A nanobody against Gp74 of Clostridium phage phiCTP1

The target is Gp74 from Clostridium phage phiCTP1, possibly a single domain of it: MANHTTLNKPRVQDNGHNHKPIGTRSEDISSAFERDVDKAFRELEKLLLSKHRDYGPRNIADAPGGAINGLRVRMHDKLARINNLVDNNKNPEHESLEDSFKDMANYAIIGLLVLRDKWDK

The starting binder is a nanobody: EVQLVESGGGLVQPGGSLRLSCTTSTSIFSEMALGWYRQAPGKQRELVASIFSNGSTLYADSMKGRFTISRDNARNTVFLEMNNLTTEDTAVYYCNAFLDLGLLGLLDYWGQGTQVTVSS

Structure prediction before any mutation:
């Protein structure tokens, strides 16, 4: 019964369940998964906003060939690093596998903002 | 401090070929993503090609089939082979190297450029 809240909820609401409590064990399992998803989105939001504050929008907005092309280059690089970590089972000095997935996710979000004309310069 | 030095530009006739080279002094070359960009007079800088640490490549659509990017990690060098050149390829060509550090930011280095002029 939690399939309507999993991926579309954490950016708007911090801790909402949209059903009346039934008060038993299945709520705990669903609630734990929903909390884990919410936590991941909160981490991504904090990271995106922190990088935007520290670096501003221009390194993506003004990328040669346009913002979407710049994101293609960055996302291609991240996938190459993910593949190298998986194939060689090594942690590069500068970035973990988790860090690479966080960056990939936020590049996708930035891409949505660019397409919607909502990525500030 | 990372320095990128381009060479191989010059004058060439239409239909001709050139090979650009870019050499860097960094010990982390094999981890970096490398690219060639160009800027024609009065135009914005645009991607020509990128090559990534695993050897995969990305080309601007208009360059596909005529231009080839490659890297030699042992010599810290990235190349651009340009074939079937036309006057529309006249531009300053820039080498780029970057390393994505995630939360620490992006190391993003540019060379000073090498002029390619295609003229009969």
């Amino acid at each position: 019964m939690a399939n309507h809240t999993t991926l579309n909820k954490p950016r708007v609401q911090d801790n909402g369940h949209n059903h009346k409590p039934i008060g038993t064990r299945s709520e705990d399992i669903s609630s734990a998964f929903e909390r884990d998803v919410d936590k991941a989105f909160r981490e991504l939001e904090k990271l995106l906003l922190s990088k935007h504050r520290d670096y501003g929008p221009r390194n993506i907005a003004d990328a040669p060939g346009g913002a979407i092309n710049g994101l293609r280059v960055r996302m291609h690089d991240k996938l190459a690093r993910i593949n190298n970590l998986v194939d060689n089972n090594k942690n590069p000095e500068h970035e973990s596998l988790e860090d690479s997935f966080k960056d990939m996710a936020n590049y996708a979000i930035i891409g949505l903002l660019v397409l919607r004309d909502k990525w500030d310069k | 401090e990372v320095q990128l030095v381009e060479s191989g530009g010059g004058l060439v006739q239409p239909g001709g070929s050139l090979r650009l080279s870019c050499t860097t002094s960094t010990s982390i070359f094999s981890e970096m993503a490398l690219g060639w960009y160009r800027q024609a007079p009065g135009k914005q800088r645009e991607l020509v090609a990128s090559i990534f640490s695993n050897g995969s490549t990305l080309y601007a659509d208009s360059m596909k089939g005529r231009f080839t990017i490659s890297r030699d990690n042992a010599r810290n060098t990235v190349f651009l082979e340009m074939n079937n050149l036309t006057t529309e390829d006249t531009a300053v060509y820039y080498c780029n190297a970057f390393l994505d550090l995630g939360l620490l930011g992006l190391l993003d280095y540019w060379g000073q450029g090498t002029q390619v002029t295609v003229s009969s």

Residues are numbered sequentially along each chain, not by an antibody scheme. All structures and outcomes here are model predictions, untested by experiment.

The nanobody sits on a largely helical surface. Its CDR2 residue Phe52 rests on target Val73, His76 and Asp77, while framework Tyr37, Arg45 and Trp110 gather around target Pro64. CDR3 reaches target Lys51, Tyr55, Lys78 and Tyr107. Each trial mutates the parent sequence, meaning the best design so far.

Trial 1. N54D, in CDR2, is computed to be favorable. Asn54 only lies against target Ala80, whereas Asp54 also hydrogen-bonds to target Asn83. The carboxylate, a good acceptor of nearly the same size, probably suits that amide. Asp54 enters the parent sequence.

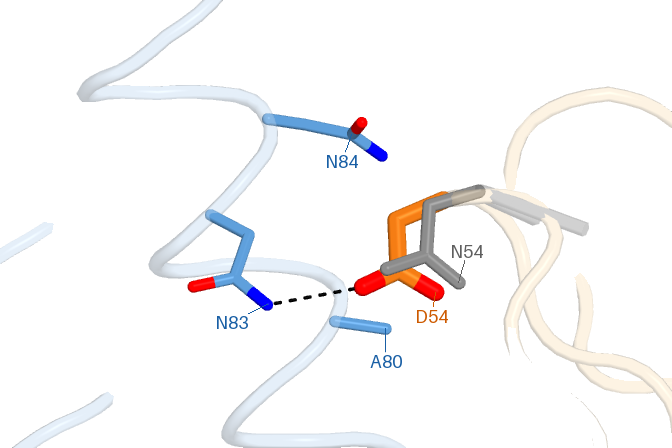
N54D near target Ala80, Asn83 and Asn84, with the old side chain gray, the new one orange and target residues blue. The close-ups each come from a single predicted structure, whose polar contacts are dashed; only those that persist from model to model count as bonds in the text.

Trial 2. D54K is expected to reduce affinity sharply. No reliable binding pose emerges, so the new contacts are unknown. A long, positive lysine presumably cannot replace a short acceptor beside target Ala80 and Asn83.

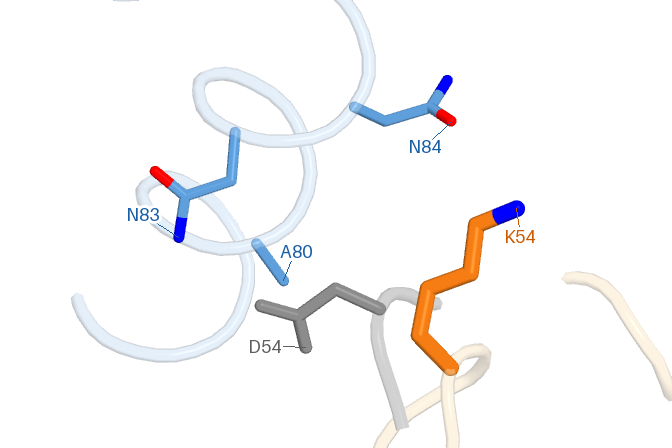
D54K beside target Ala80, Asn83 and Asn84.

Trial 3. F52S, also in CDR2, is predicted to be very harmful, leaving the placement of the nanobody uncertain. Serine is far too small to cover target Val73, His76 and Asp77 as the phenyl ring does, which suggests that this packing anchors the complex.

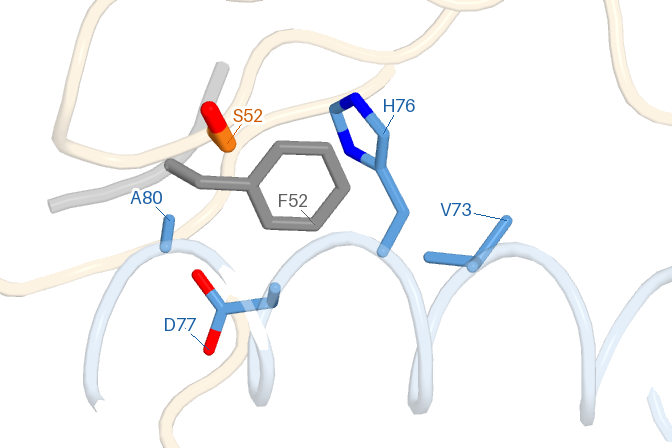
F52S with target Val73, His76, Asp77 and Ala80.

Trial 4. In CDR3, L106F is computed to be neutral. Leu106 leans on target Arg74, and Phe106 leans on target Asn59 instead. One nonpolar contact seems to replace another, and the parent sequence stays.

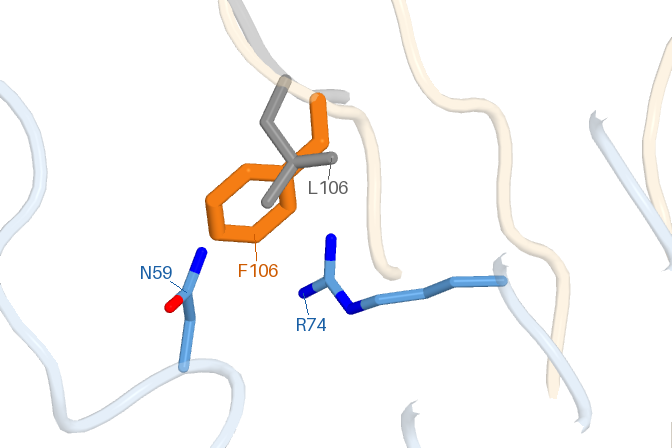
L106F with target Asn59 and Arg74.

Trial 5. L106E is expected to enhance affinity. Where leucine merely touches target Arg74, glutamate forms a salt bridge with it, and also packs against and hydrogen-bonds to target Asn59. Pairing with both polar neighbors plausibly outweighs the loss of binder Asp100's salt bridge to target Lys51. Glu106 is carried forward.

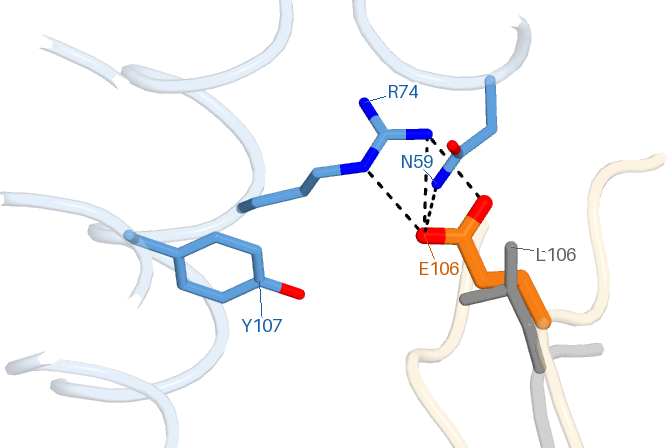
L106E among target Asn59, Arg74 and Tyr107.

Trial 6. The CDR2 mutation S56R makes little predicted difference. Serine grazes target His76 and arginine grazes target Asn83, so neither appears to contribute much. Ser56 remains.

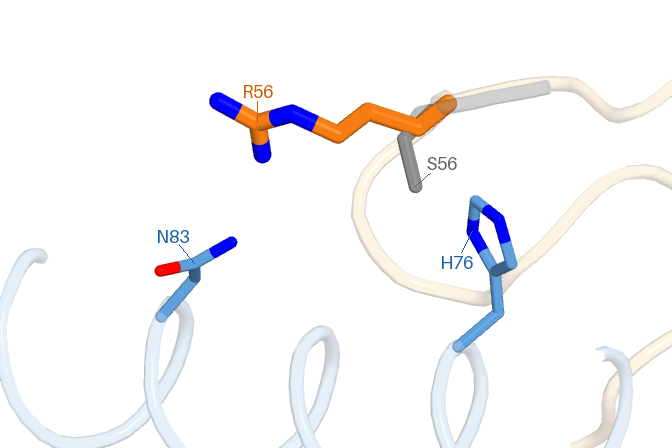
S56R near target His76 and Asn83.

Trial 7. D54M is computed to be strongly unfavorable, and no dependable pose is found. Methionine is uncharged, so lysine's positive charge is unlikely to be the whole problem at this position. Both side chains are long, and both lack aspartate's oxygens for bonding to target Asn83.

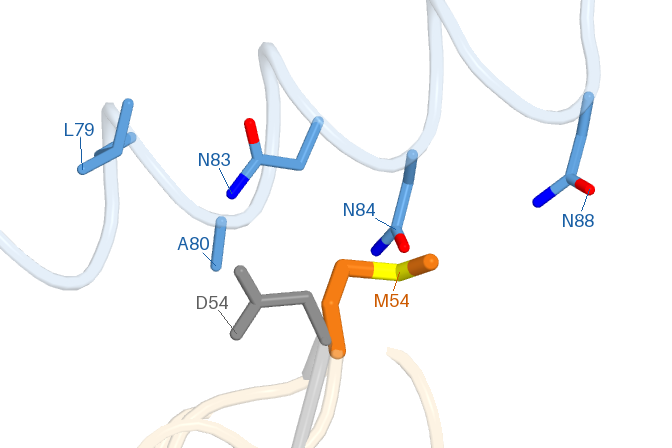
D54M laid onto the earlier design's pose, near target Ala80, Asn83 and Asn84.

Trial 8. F98L, in CDR3, is predicted to be helpful. Phenylalanine contacts target Arg74 and Asp77, while leucine keeps only Arg74. Meanwhile binder Ala33 settles against target Asp77, and binder Ser56 hydrogen-bonds to target His76. The smaller side chain may let neighboring loops seat better. Leu98 joins the parent sequence.

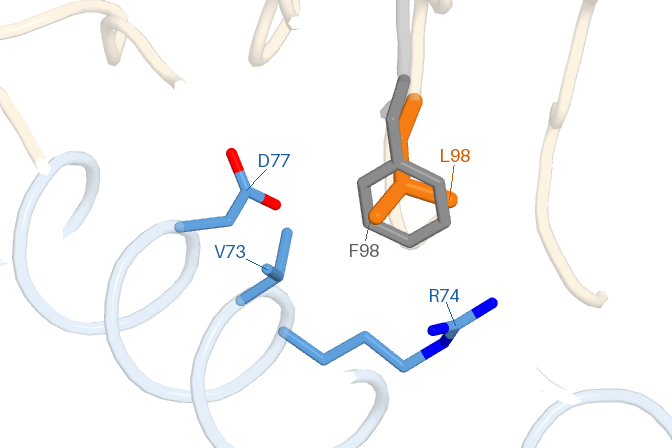
F98L with target Val73, Arg74 and Asp77.

Trial 9. G55D in CDR2, with L98F and E106K in CDR3, is computed to be about neutral. Binder position 55 has no lasting target contact either way. Phe98 adds packing on target Val73, while Lys106 still touches target Asn59 but loses the hydrogen bond and the salt bridge to target Arg74. Binder Asp100 now pairs with that arginine, perhaps compensating, though the individual effects cannot be separated. None is kept.

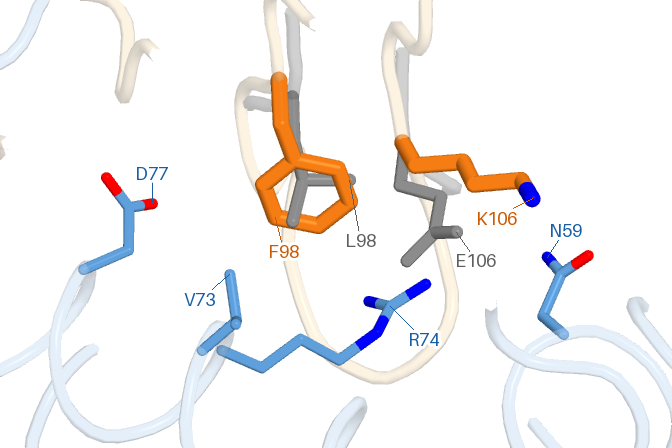
L98F and E106K with target Asn59, Val73, Arg74 and Asp77.

Trial 10. G105D, in CDR3, is predicted to be harmless but brings no gain. Glycine's backbone hydrogen bond to target Tyr55 gives way to glancing contact with target Lys51 and Tyr55. Binder Leu103 gains a backbone bond to target Asp103, which may help offset the losses. Gly105 stays.

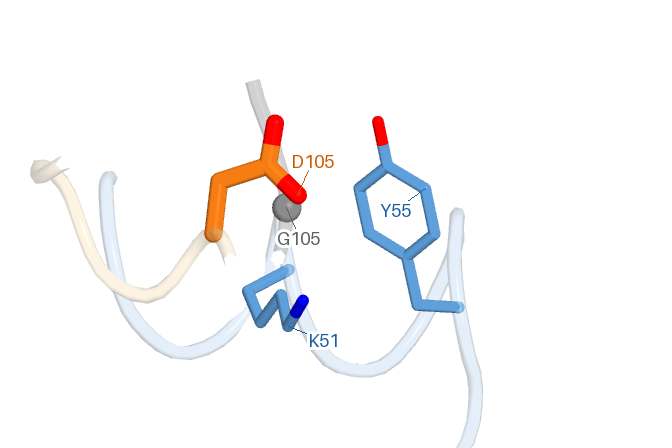
G105D near target Lys51 and Tyr55.

Trial 11. L98D is expected to reduce affinity greatly, and the complex has no convincing pose. An acid might seem a natural partner for target Arg74, but leucine and phenylalanine both pack against that residue. Aspartate probably gives up this packing while bringing a negative charge near target Asp77.

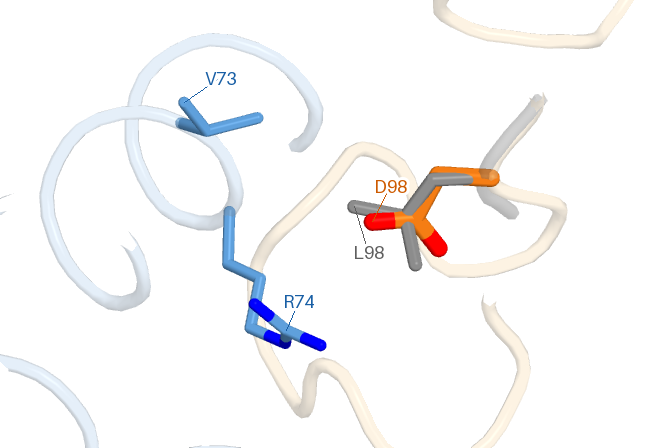
L98D laid onto the earlier design's pose, beside target Val73 and Arg74.

Trial 12. In CDR1, A33H is computed to be unfavorable. Alanine fits against target Asp77, whereas histidine contacts target Val73. Binder Ser53 and Asp54 lose their hydrogen bonds to target Asn84 and Asn83, suggesting that the larger ring nudges CDR2 out of place.

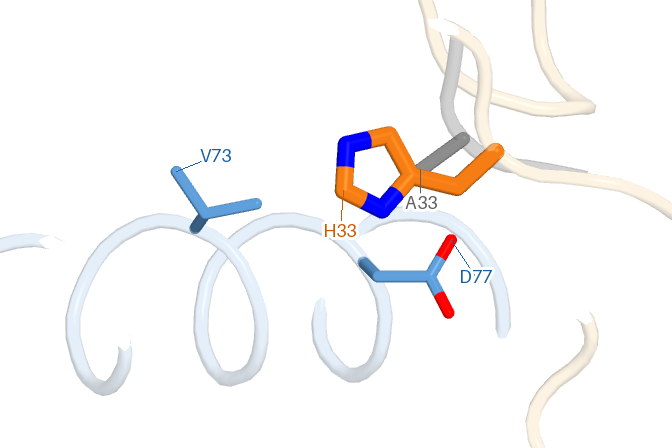
A33H with target Val73 and Asp77.

Trial 13. E31Y in CDR1, with S53H and S56T in CDR2, is predicted to be very harmful. Tyr31 loses glutamate's hydrogen bond to target His94, though it also removes a like-charge approach to target Glu93. His53 trades serine's bond to target Asn84 for packing on target Ala80 and Arg81, and Thr56 preserves the bond to target His76. Binder Asp54 also lets go of target Asn83. The lost hydrogen bonds may explain the result, but no single mutation can be blamed.

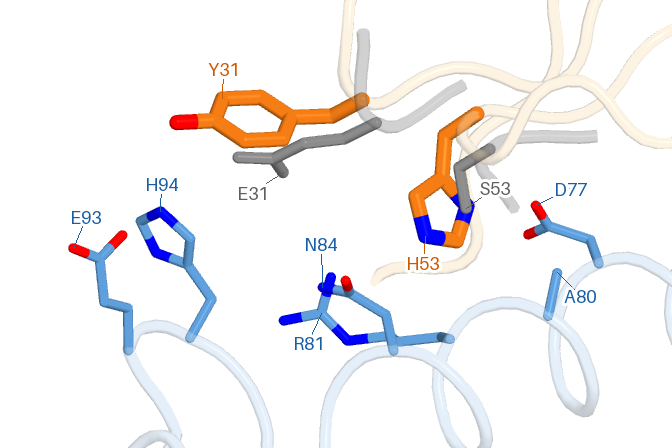
S53H and E31Y with target Ala80, Arg81, Asn84, Glu93 and His94.

Trial 14. L103W, in CDR3, is expected to reduce affinity. The backbone still bonds to target Tyr55, but leucine's packing on target Leu47 disappears. The rigid indole may be too bulky to use that hydrophobic spot.

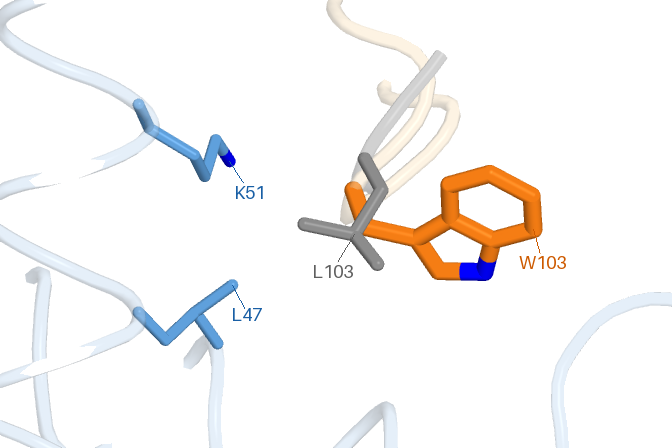
L103W near target Leu47 and Lys51.

Trial 15. Next along CDR3, L104D leaves predicted affinity essentially unchanged. Both side chains only brush target Tyr55, which probably explains why so different a chemistry is tolerated in this pose. Leu104 is retained.

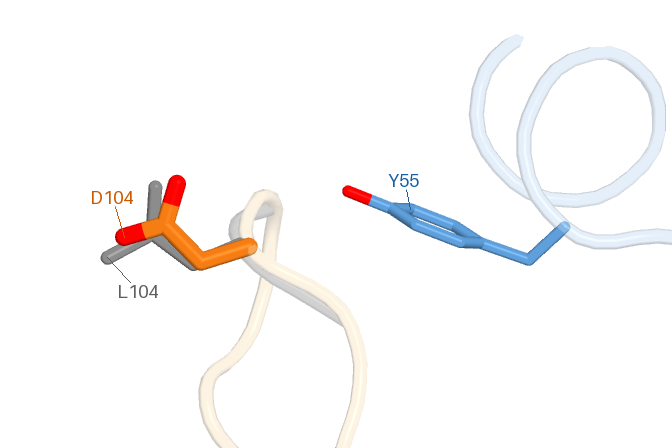
L104D beside target Tyr55.

Trial 16. S56Y in CDR2, with D100Q and G102S in CDR3, is computed to be favorable. Tyr56 packs on target His76 without serine's hydrogen bond, and Ser102, like glycine, makes only light contact. Asp100 has a salt bridge to target Lys78 but lies near the like charge of target Asp103. Gln100 gives up both, keeps the bond to target Tyr107, and adds hydrogen bonds to target Asp77, the Arg74 backbone and, through its own backbone, Arg81. Binder Leu103 shifts onto target Leu48 and Asp103. This trial cannot apportion the credit, and all three mutations enter the parent sequence.

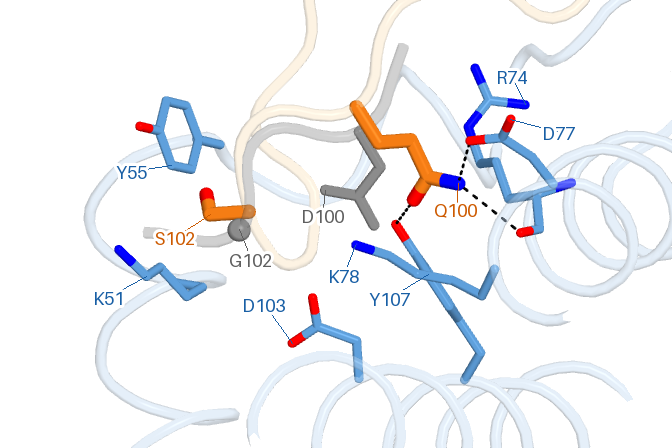
D100Q and G102S among target Lys51, Arg74, Asp77, Lys78, Asp103 and Tyr107.

Trial 17. The reversion Q100D is predicted to be harmful. Aspartate makes salt bridges to target Lys78 and Arg81, but loses glutamine's hydrogen-bond network and sits close to target Asp77, Glu95 and Asp103. This isolates a benefit of Gln100 in this background, probably because a neutral amide can both donate and accept hydrogen bonds amid mixed charges.

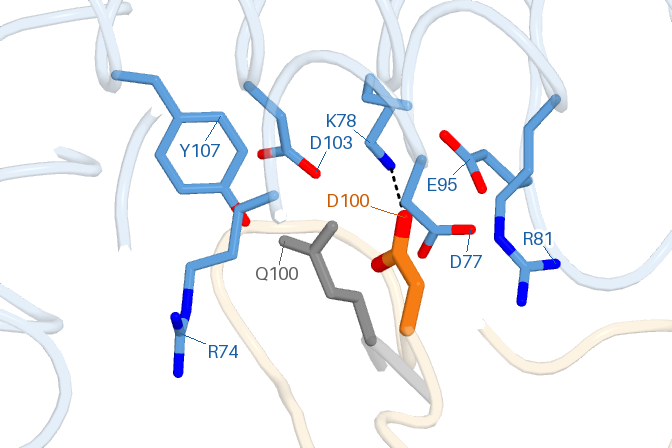
Q100D among target Asp77, Lys78, Arg81, Glu95 and Asp103.

Trial 18. Back in CDR2, D54F is computed to be unfavorable. The ring rests on target Asn84, abandoning aspartate's contacts with target Ala80 and Asn83, and binder Ser53 loses its bond to target Asn84. A short polar residue again seems the better fit, although the contacts do not explain why phenylalanine holds a pose when lysine and methionine do not.

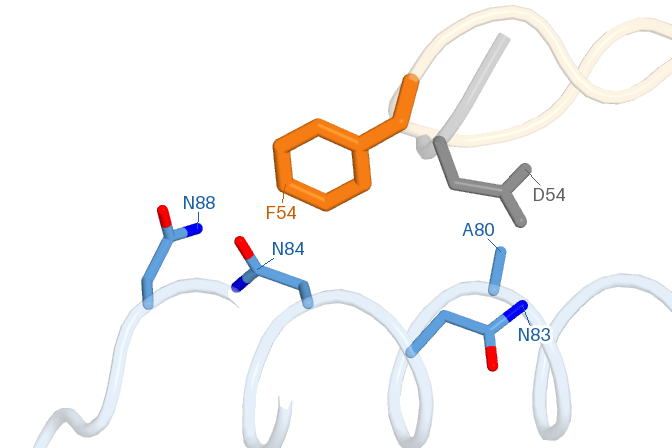
D54F with target Ala80, Asn83, Asn84 and Asn88.

The best design overall comes from trial 16 and carries N54D, S56Y, F98L, D100Q, G102S and L106E. It has a confidently modelled interface and is predicted to bind far better than the start.

Final sequence: EVQLVESGGGLVQPGGSLRLSCTTSTSIFSEMALGWYRQAPGKQRELVASIFSDGYTLYADSMKGRFTISRDNARNTVFLEMNNLTTEDTAVYYCNALLQLSLLGELDYWGQGTQVTVSS

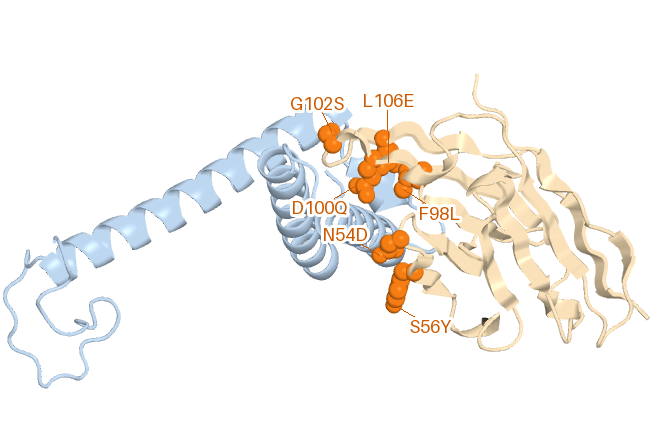
The whole final complex, with the target pale blue, the binder pale orange and side chains that differ from the start as orange spheres.

Against this target, the predictions favor a binder that covers the helix from Arg72 to Asn84 with closely fitted side chains. In CDR2, that means an aromatic Phe52 over target Val73, His76 and Asp77, and a short acceptor, Asp54, at target Asn83, with Ser53 bonding to target Asn84. Binder position 33 does better small. In CDR3, the favored residues are a nonpolar Leu98 against target Arg74, a neutral Gln100 among the mixed charges, and an acidic Glu106 linking target Arg74 and Asn59.

Binder Leu103 and Leu104 supply further packing, while the framework holds target Pro64. Leu104 contacts target Tyr55, Ile60, Ile110 and Trp119 in the final model, so its earlier tolerance of aspartate may no longer apply. The predictions argue against shrinking binder position 52 to serine, placing long or bulky residues at 54, enlarging 33 to histidine or 103 to tryptophan, and putting aspartate at 98 or 100, even with a basic target residue close by.